# Fitting a nanobody to a bacterial transcriptional regulator

How does one small binder match a surface that is oily in some places and polar or charged in others? This site on a bacterial transcriptional regulator mixes tyrosine rings, methionine and leucine with lysines, arginines and serines, spread over helices, strands and loops. Covering any of these groups displaces water, and the binder must offer suitable chemistry in return.

Target sequence: MTKEDAGSPPAGEGEKTPLIEYPSVYTFKVMGAQGAGFVEHVRELFKRFLGTELSPDSIREQPSSKGKYVSLSVSVYLLSEEQRRAIYDGLHKDERVIYYL

Starting nanobody sequence: QVQLQESGGGLVQAGGSLRLSCAASGRTSSIRRMGWYRQAPGKEREFVATILRSGYTLYADSVKGRFTISRDNAKNTVYLQMNSLKPEDTAVYYCAALYVEIDDDDDDMEPSDYWGQGTQVTVSS

Nothing here is measured in a lab: structures and outcomes alike are computed predictions. Each variant makes one edit to the current lead, the best design so far, and is compared with it. Numbering runs sequentially along each chain and follows no antibody scheme. The nanobody's binding loops are called CDR1, CDR2 and CDR3.

## CDR2 and its surroundings

Q: Is the target predicted to be bound less tightly after Gly55Thr?

A: Yes, less tightly. The binder's Gly55, in CDR2, only grazes target Thr17, and the threonine variant cannot be placed reliably on the target. So faint a contact explains little. Glycine allows backbone shapes that branched threonine resists, so the cost may lie in the loop's conformation.

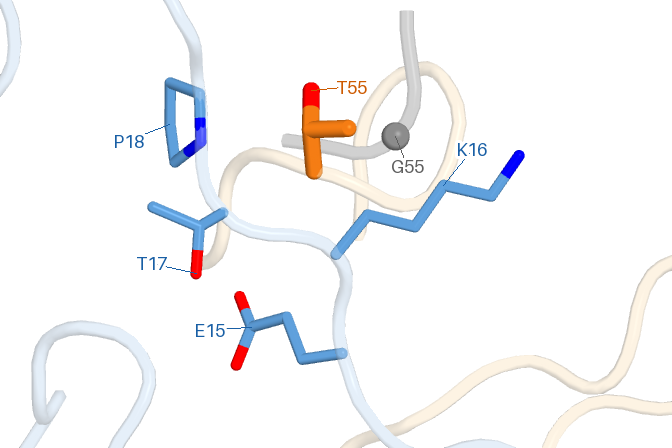
Gly55Thr near target Glu15, Lys16, Thr17 and Pro18, with the old residue in gray, the new one in orange and target residues in blue. Here and below, any dashes link polar atoms that lie close in one sampled model; the text counts only contacts that most of the models share.

Q: Is Leu52Val expected to enhance or reduce affinity?

A: It is expected to reduce it. The binder's Leu52, also in CDR2, nestles against target Tyr88, Tyr100 and Leu101. With valine, no dependable complex emerges. Valine is still hydrophobic but is a carbon shorter, so it probably fills this patch less completely.

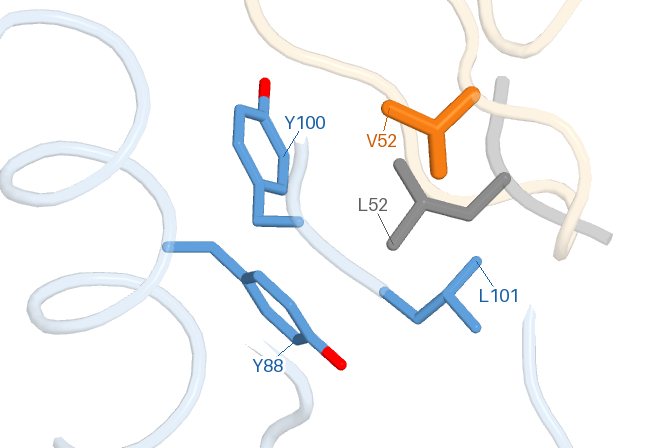
Leu52Val beside target Tyr88, Tyr100 and Leu101.

## CDR3 and the target's strands

Q: Briefly: Asp106Ile and predicted binding?

A: The edit impairs it. In the current lead, Asp106 of CDR3 forms a salt bridge with target Lys29. The variant's placement is uncertain, but uncharged isoleucine cannot make that pairing, which plausibly accounts for the decline.

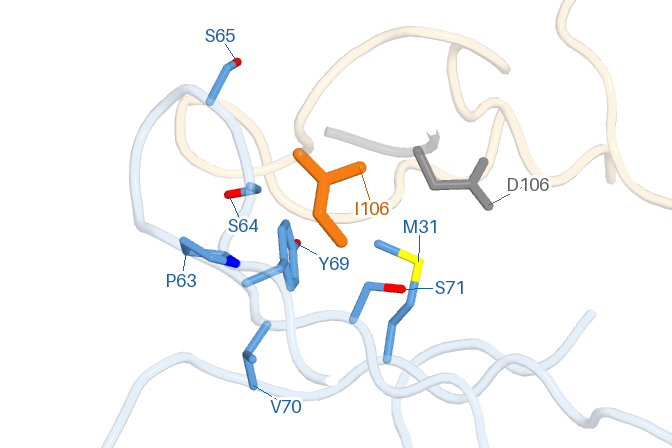
Asp106Ile laid onto the earlier design's pose, near target Met31, Pro63, Ser64, Ser65, Tyr69 and Ser71.

Q: Would leaving out Pro111Leu mean missing a better predicted binder?

A: No, predicted binding declines. Pro111 of CDR3 rests against target Met31, Tyr69 and Tyr99, whereas the leucine variant finds no convincing fit. Proline's compact ring both stiffens a loop and sits well against aromatic rings, and leucine may give up either advantage.

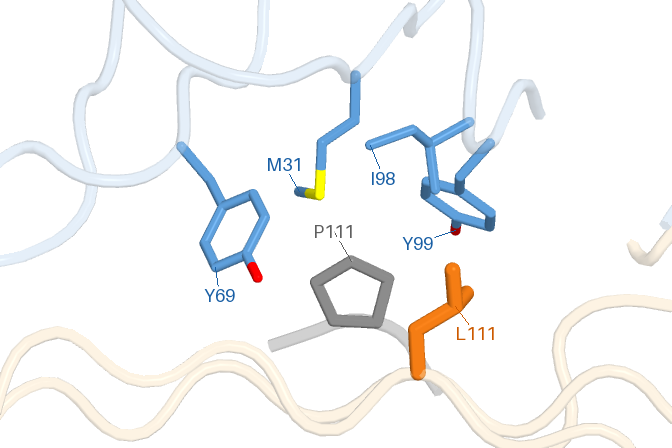
Pro111Leu among target Met31, Tyr69, Ile98 and Tyr99.

## The patch around target Tyr88 and Tyr100

Q: Is the target predicted to be held less tightly after Leu52Tyr?

A: Yes, less tightly. Leucine's contacts with target Tyr88, Tyr100 and Leu101 give way to an uncertain arrangement. Since the smaller valine and the larger tyrosine both lose ground, this patch seems to suit a hydrophobic side chain of leucine's size and shape.

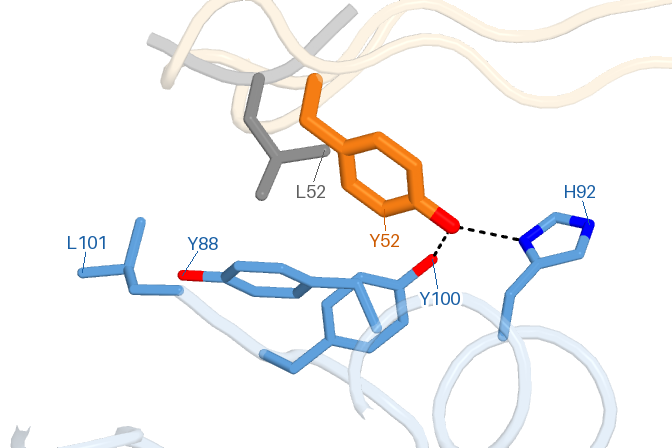
Leu52Tyr beside target Tyr88, His92, Tyr100 and Leu101.

## CDR3 around target Tyr99

Q: Is Asp113Glu expected to raise or lower affinity?

A: It is expected to raise it, and this variant becomes the current lead. Both the old aspartate and the new glutamate in CDR3 lie against target Tyr99 and hydrogen-bond to it. The binder shifts on the target, however, and its Asp108 loses a hydrogen bond to target Ser65. Glutamate's extra methylene may let it keep hold of Tyr99 while the binder settles into a better overall position.

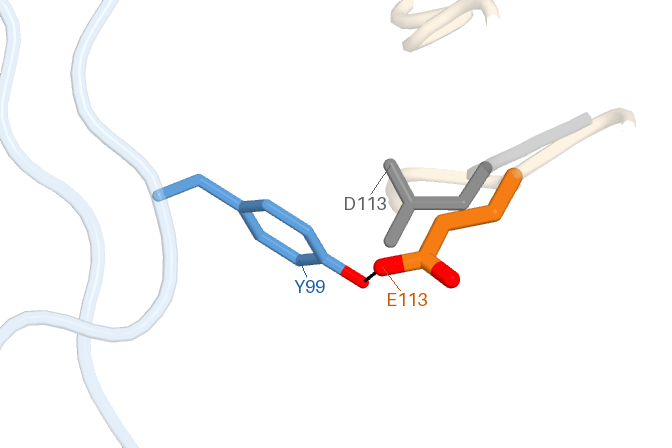
Asp113Glu next to target Tyr99.

Q: In short, what does Pro111Glu do to predicted binding?

A: It impairs it severely. The binder's proline sits among target Met31, Tyr69 and Tyr99, and the glutamate variant has no trustworthy placement. Burying a charge among these uncharged side chains is probably costly. Hydrophobic leucine also falls short here, which suggests that the proline ring itself matters.

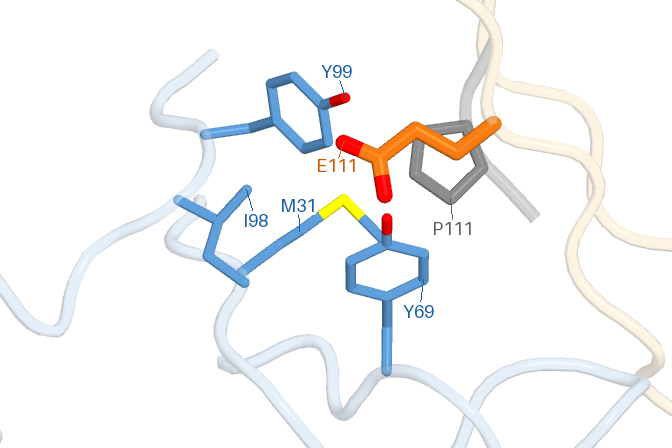
Pro111Glu laid onto the earlier design's pose, with target Met31, Tyr69, Ile98 and Tyr99.

## CDR2 by the target's helix and neighboring strand

Q: Would skipping Tyr56Gln mean overlooking a better predicted binder?

A: No, predicted binding falls sharply. Tyr56 of CDR2 lies along a target helix, against Arg84, Arg85 and Tyr88. The glutamine variant cannot be positioned with confidence. An aromatic ring offers a broad, flat face to arginines and to other rings, which a flexible amide probably cannot replace.

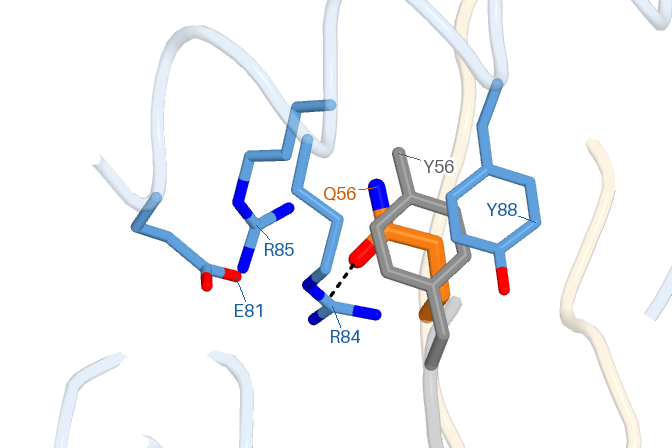
Tyr56Gln facing target Glu81, Arg84, Arg85 and Tyr88.

Q: Should we expect a looser hold on the target after Tyr56Trp?

A: Yes, the predicted hold is far looser. Tyrosine's fit against target Arg84, Arg85 and Tyr88 has no reliable counterpart with tryptophan. Taken with the glutamine result, this suggests that neither polarity nor aromatic character is enough, and that the helix favors tyrosine's particular dimensions.

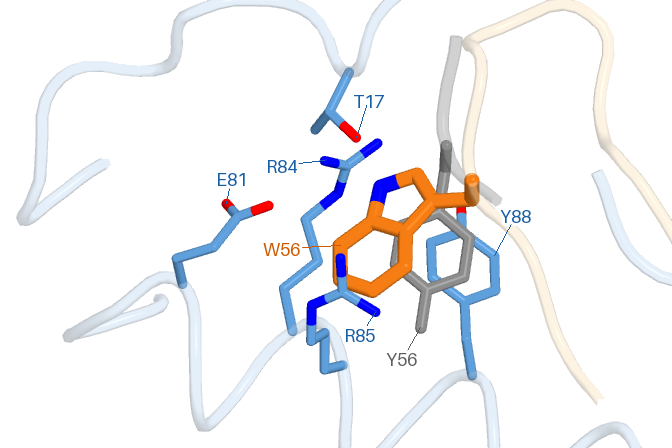
Tyr56Trp with target Thr17, Glu81, Arg84, Arg85 and Tyr88.

Q: Is Thr50Val expected to enhance or reduce affinity?

A: It is expected to enhance it, so the current lead now carries Asp113Glu + Thr50Val. This CDR2 position only brushes target Tyr100, both before and after the edit, so the contacts do not explain the gain. Valine keeps threonine's branched shape while replacing a hydroxyl with a methyl, which might sit more comfortably near the aromatic ring or within the binder itself.

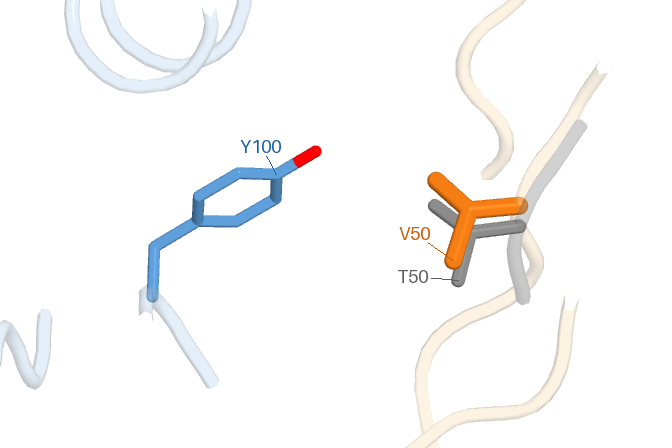
Thr50Val near target Tyr100.

## CDR1 and CDR3 at the target's strand and loop

Q: Briefly: Arg33Phe and predicted binding?

A: The edit greatly impairs it. Arg33 of CDR1 hydrogen-bonds to the backbone of target Tyr100. The phenylalanine variant yields no clear binding arrangement, and its ring has no donor with which to replace that bond, a likely reason for the loss.

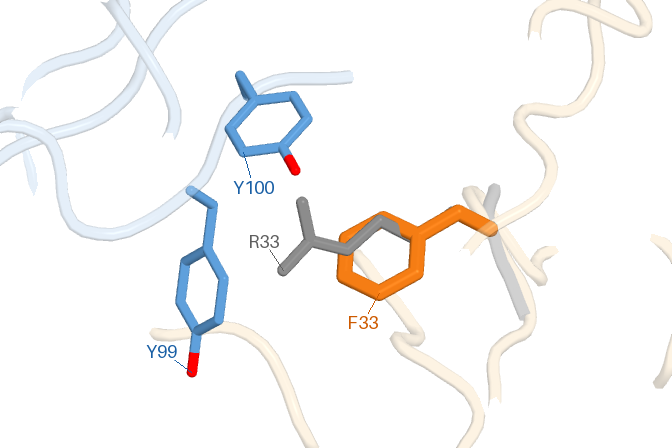
Arg33Phe laid onto the earlier design's pose, beside target Tyr99 and Tyr100.

Q: Would setting Glu110Val aside mean missing a better predicted binder?

A: No, predicted binding drops steeply. Glu110 of CDR3 reaches into a target loop, where it hydrogen-bonds to Ser64 and to the backbone of Lys66 while resting against that lysine. With valine, the complex is poorly defined. A short hydrocarbon side chain accepts no hydrogen bonds, so it probably leaves the loop's donors without a partner.

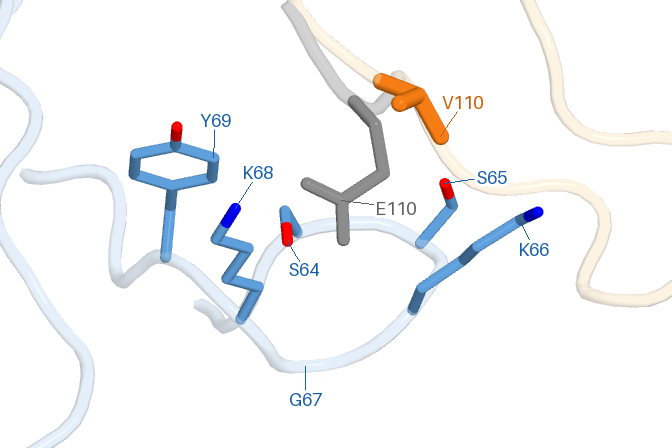
Glu110Val laid onto the earlier design's pose, along target Ser64 through Tyr69.

Q: Is the target predicted to be bound less tightly after Arg33Tyr?

A: Yes, much less tightly. The edit removes the arginine that bonds to the backbone of target Tyr100, and no credible fit takes its place. Tyrosine can donate a hydrogen bond, yet it loses heavily, as phenylalanine does. The position may depend on arginine's reach, flexibility or charge, or may have no room for a ring.

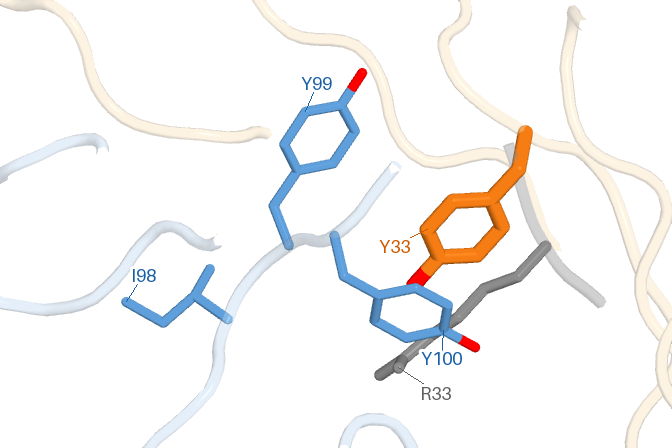
Arg33Tyr near target Ile98, Tyr99 and Tyr100.

Q: Is Glu110Ser expected to raise or lower affinity?

A: It is expected to lower it greatly. The binder's glutamate bonds to target Ser64 and the Lys66 backbone, while the serine variant's contacts cannot be assigned reliably. Serine is polar but short and neutral. Together with valine, it suggests that this loop calls for length, negative charge or both.

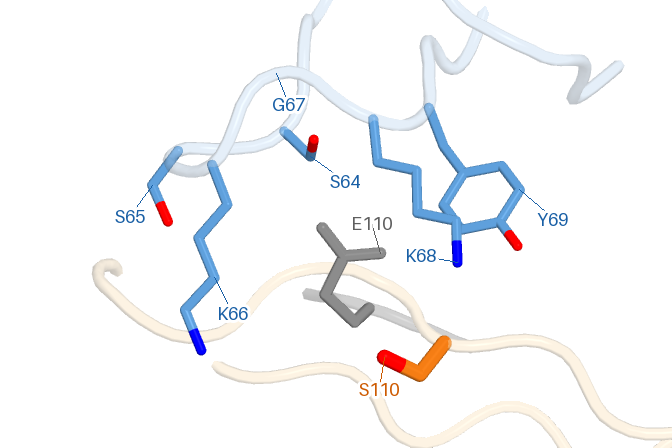
Glu110Ser beside the target stretch from Ser64 to Tyr69.

Q: What does Leu98Trp do to predicted binding?

A: It weakens it drastically. Leu98, near the start of CDR3, tucks against target Tyr99 and Leu101 in the current lead. The tryptophan variant has no well-supported position on the target. Its double ring may be too bulky for this space and hold the surfaces apart.

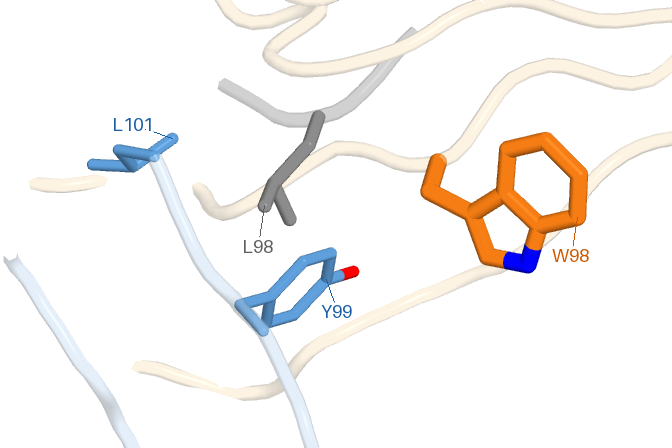
Leu98Trp next to target Tyr99 and Leu101.

Q: Would passing over Glu110Lys mean missing a better predicted binder?

A: No, predicted binding is far weaker. Glutamate's bonds to target Ser64 and the Lys66 backbone give way to an unresolved arrangement. Lysine has length, but it brings a positive charge to a target loop that already holds Lys66 and Lys68. All the replacements tried here are consistent with a need for a carboxylate that can reach the loop.

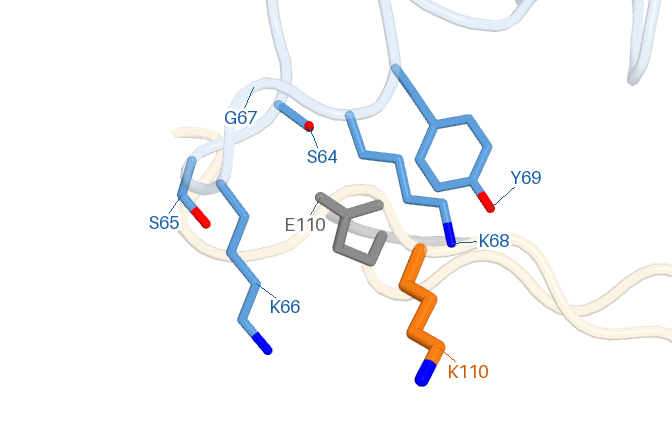
Glu110Lys with target Ser64, Ser65, Lys66, Gly67, Lys68 and Tyr69.

## CDR3 beside target Gln62

Q: Is the target predicted to be held less tightly after Asp107Asn?

A: No, more tightly, and the edit joins the current lead. Asp107 of CDR3 only skims target Gln62 and Pro63, whereas asparagine settles against Gln62. The two side chains are nearly the same size, but the neutral amide is easier to draw out of water. Removing a charge may also ease repulsion within this very acidic stretch of the binder.

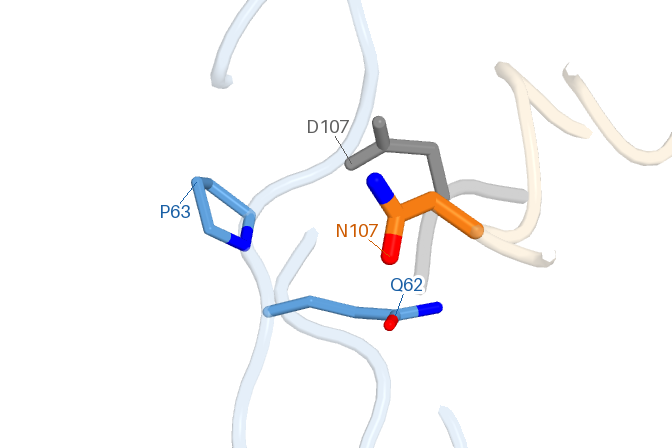
Asp107Asn near target Gln62 and Pro63.

## The whole interface

The best design overall carries Thr50Val + Asp107Asn + Asp113Glu. It is predicted to bind far better than the starting nanobody, although confidence in its modelled interface is only moderate.

Final sequence: QVQLQESGGGLVQAGGSLRLSCAASGRTSSIRRMGWYRQAPGKEREFVAVILRSGYTLYADSVKGRFTISRDNAKNTVYLQMNSLKPEDTAVYYCAALYVEIDDDDNDMEPSEYWGQGTQVTVSS

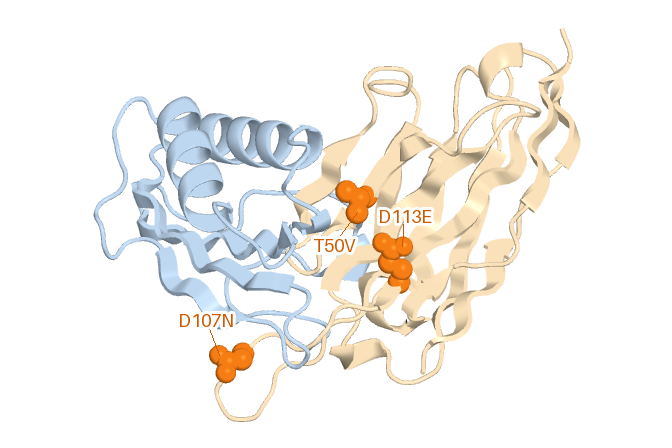
The final complex, with the target in pale blue, the binder in pale orange and the side chains changed by Thr50Val + Asp107Asn + Asp113Glu as orange spheres.

In this complex, the salt bridge to target Lys29 comes from the binder's Asp108, where the starting design uses Asp106. Asp108 also hydrogen-bonds to target Ser71, and the binder's Glu110 has an added bond to the backbone of target Gly67. The binder's Phe47 and Leu58 lie against target His92. Its Arg32 touches target Leu101 but sits close to the like charge of target Lys29. No variant tests binder positions 32, 47, 58 or 108, so their preferences remain open.

## What this target wants from a binder

The predictions favor closely sized side chains on the target's tyrosine-rich surface. On the binder, that means Leu52 against target Tyr88, Tyr100 and Leu101, Tyr56 along the arginine-bearing helix, Leu98 against target Tyr99 and Leu101, and Pro111 among target Met31, Tyr69 and Tyr99.

They also favor long polar side chains that reach specific partners: the binder's Arg33 for the backbone of target Tyr100, Glu110 for the target loop from Ser64 to Gly67, and Glu113 for target Tyr99. An acidic partner for target Lys29 appears useful, and aspartate is preferred to isoleucine at binder position 106. Where contact is light, the preferred binder residues are valine at 50, glycine at 55 and neutral asparagine at 107.

The predictions argue against aromatic rings at binder positions 33, 52 and 98, shortening Leu52, replacing Tyr56 or Pro111, and removing or reversing the charge of Glu110. The edits they reward are modest changes in length or polarity that leave those main contacts in place.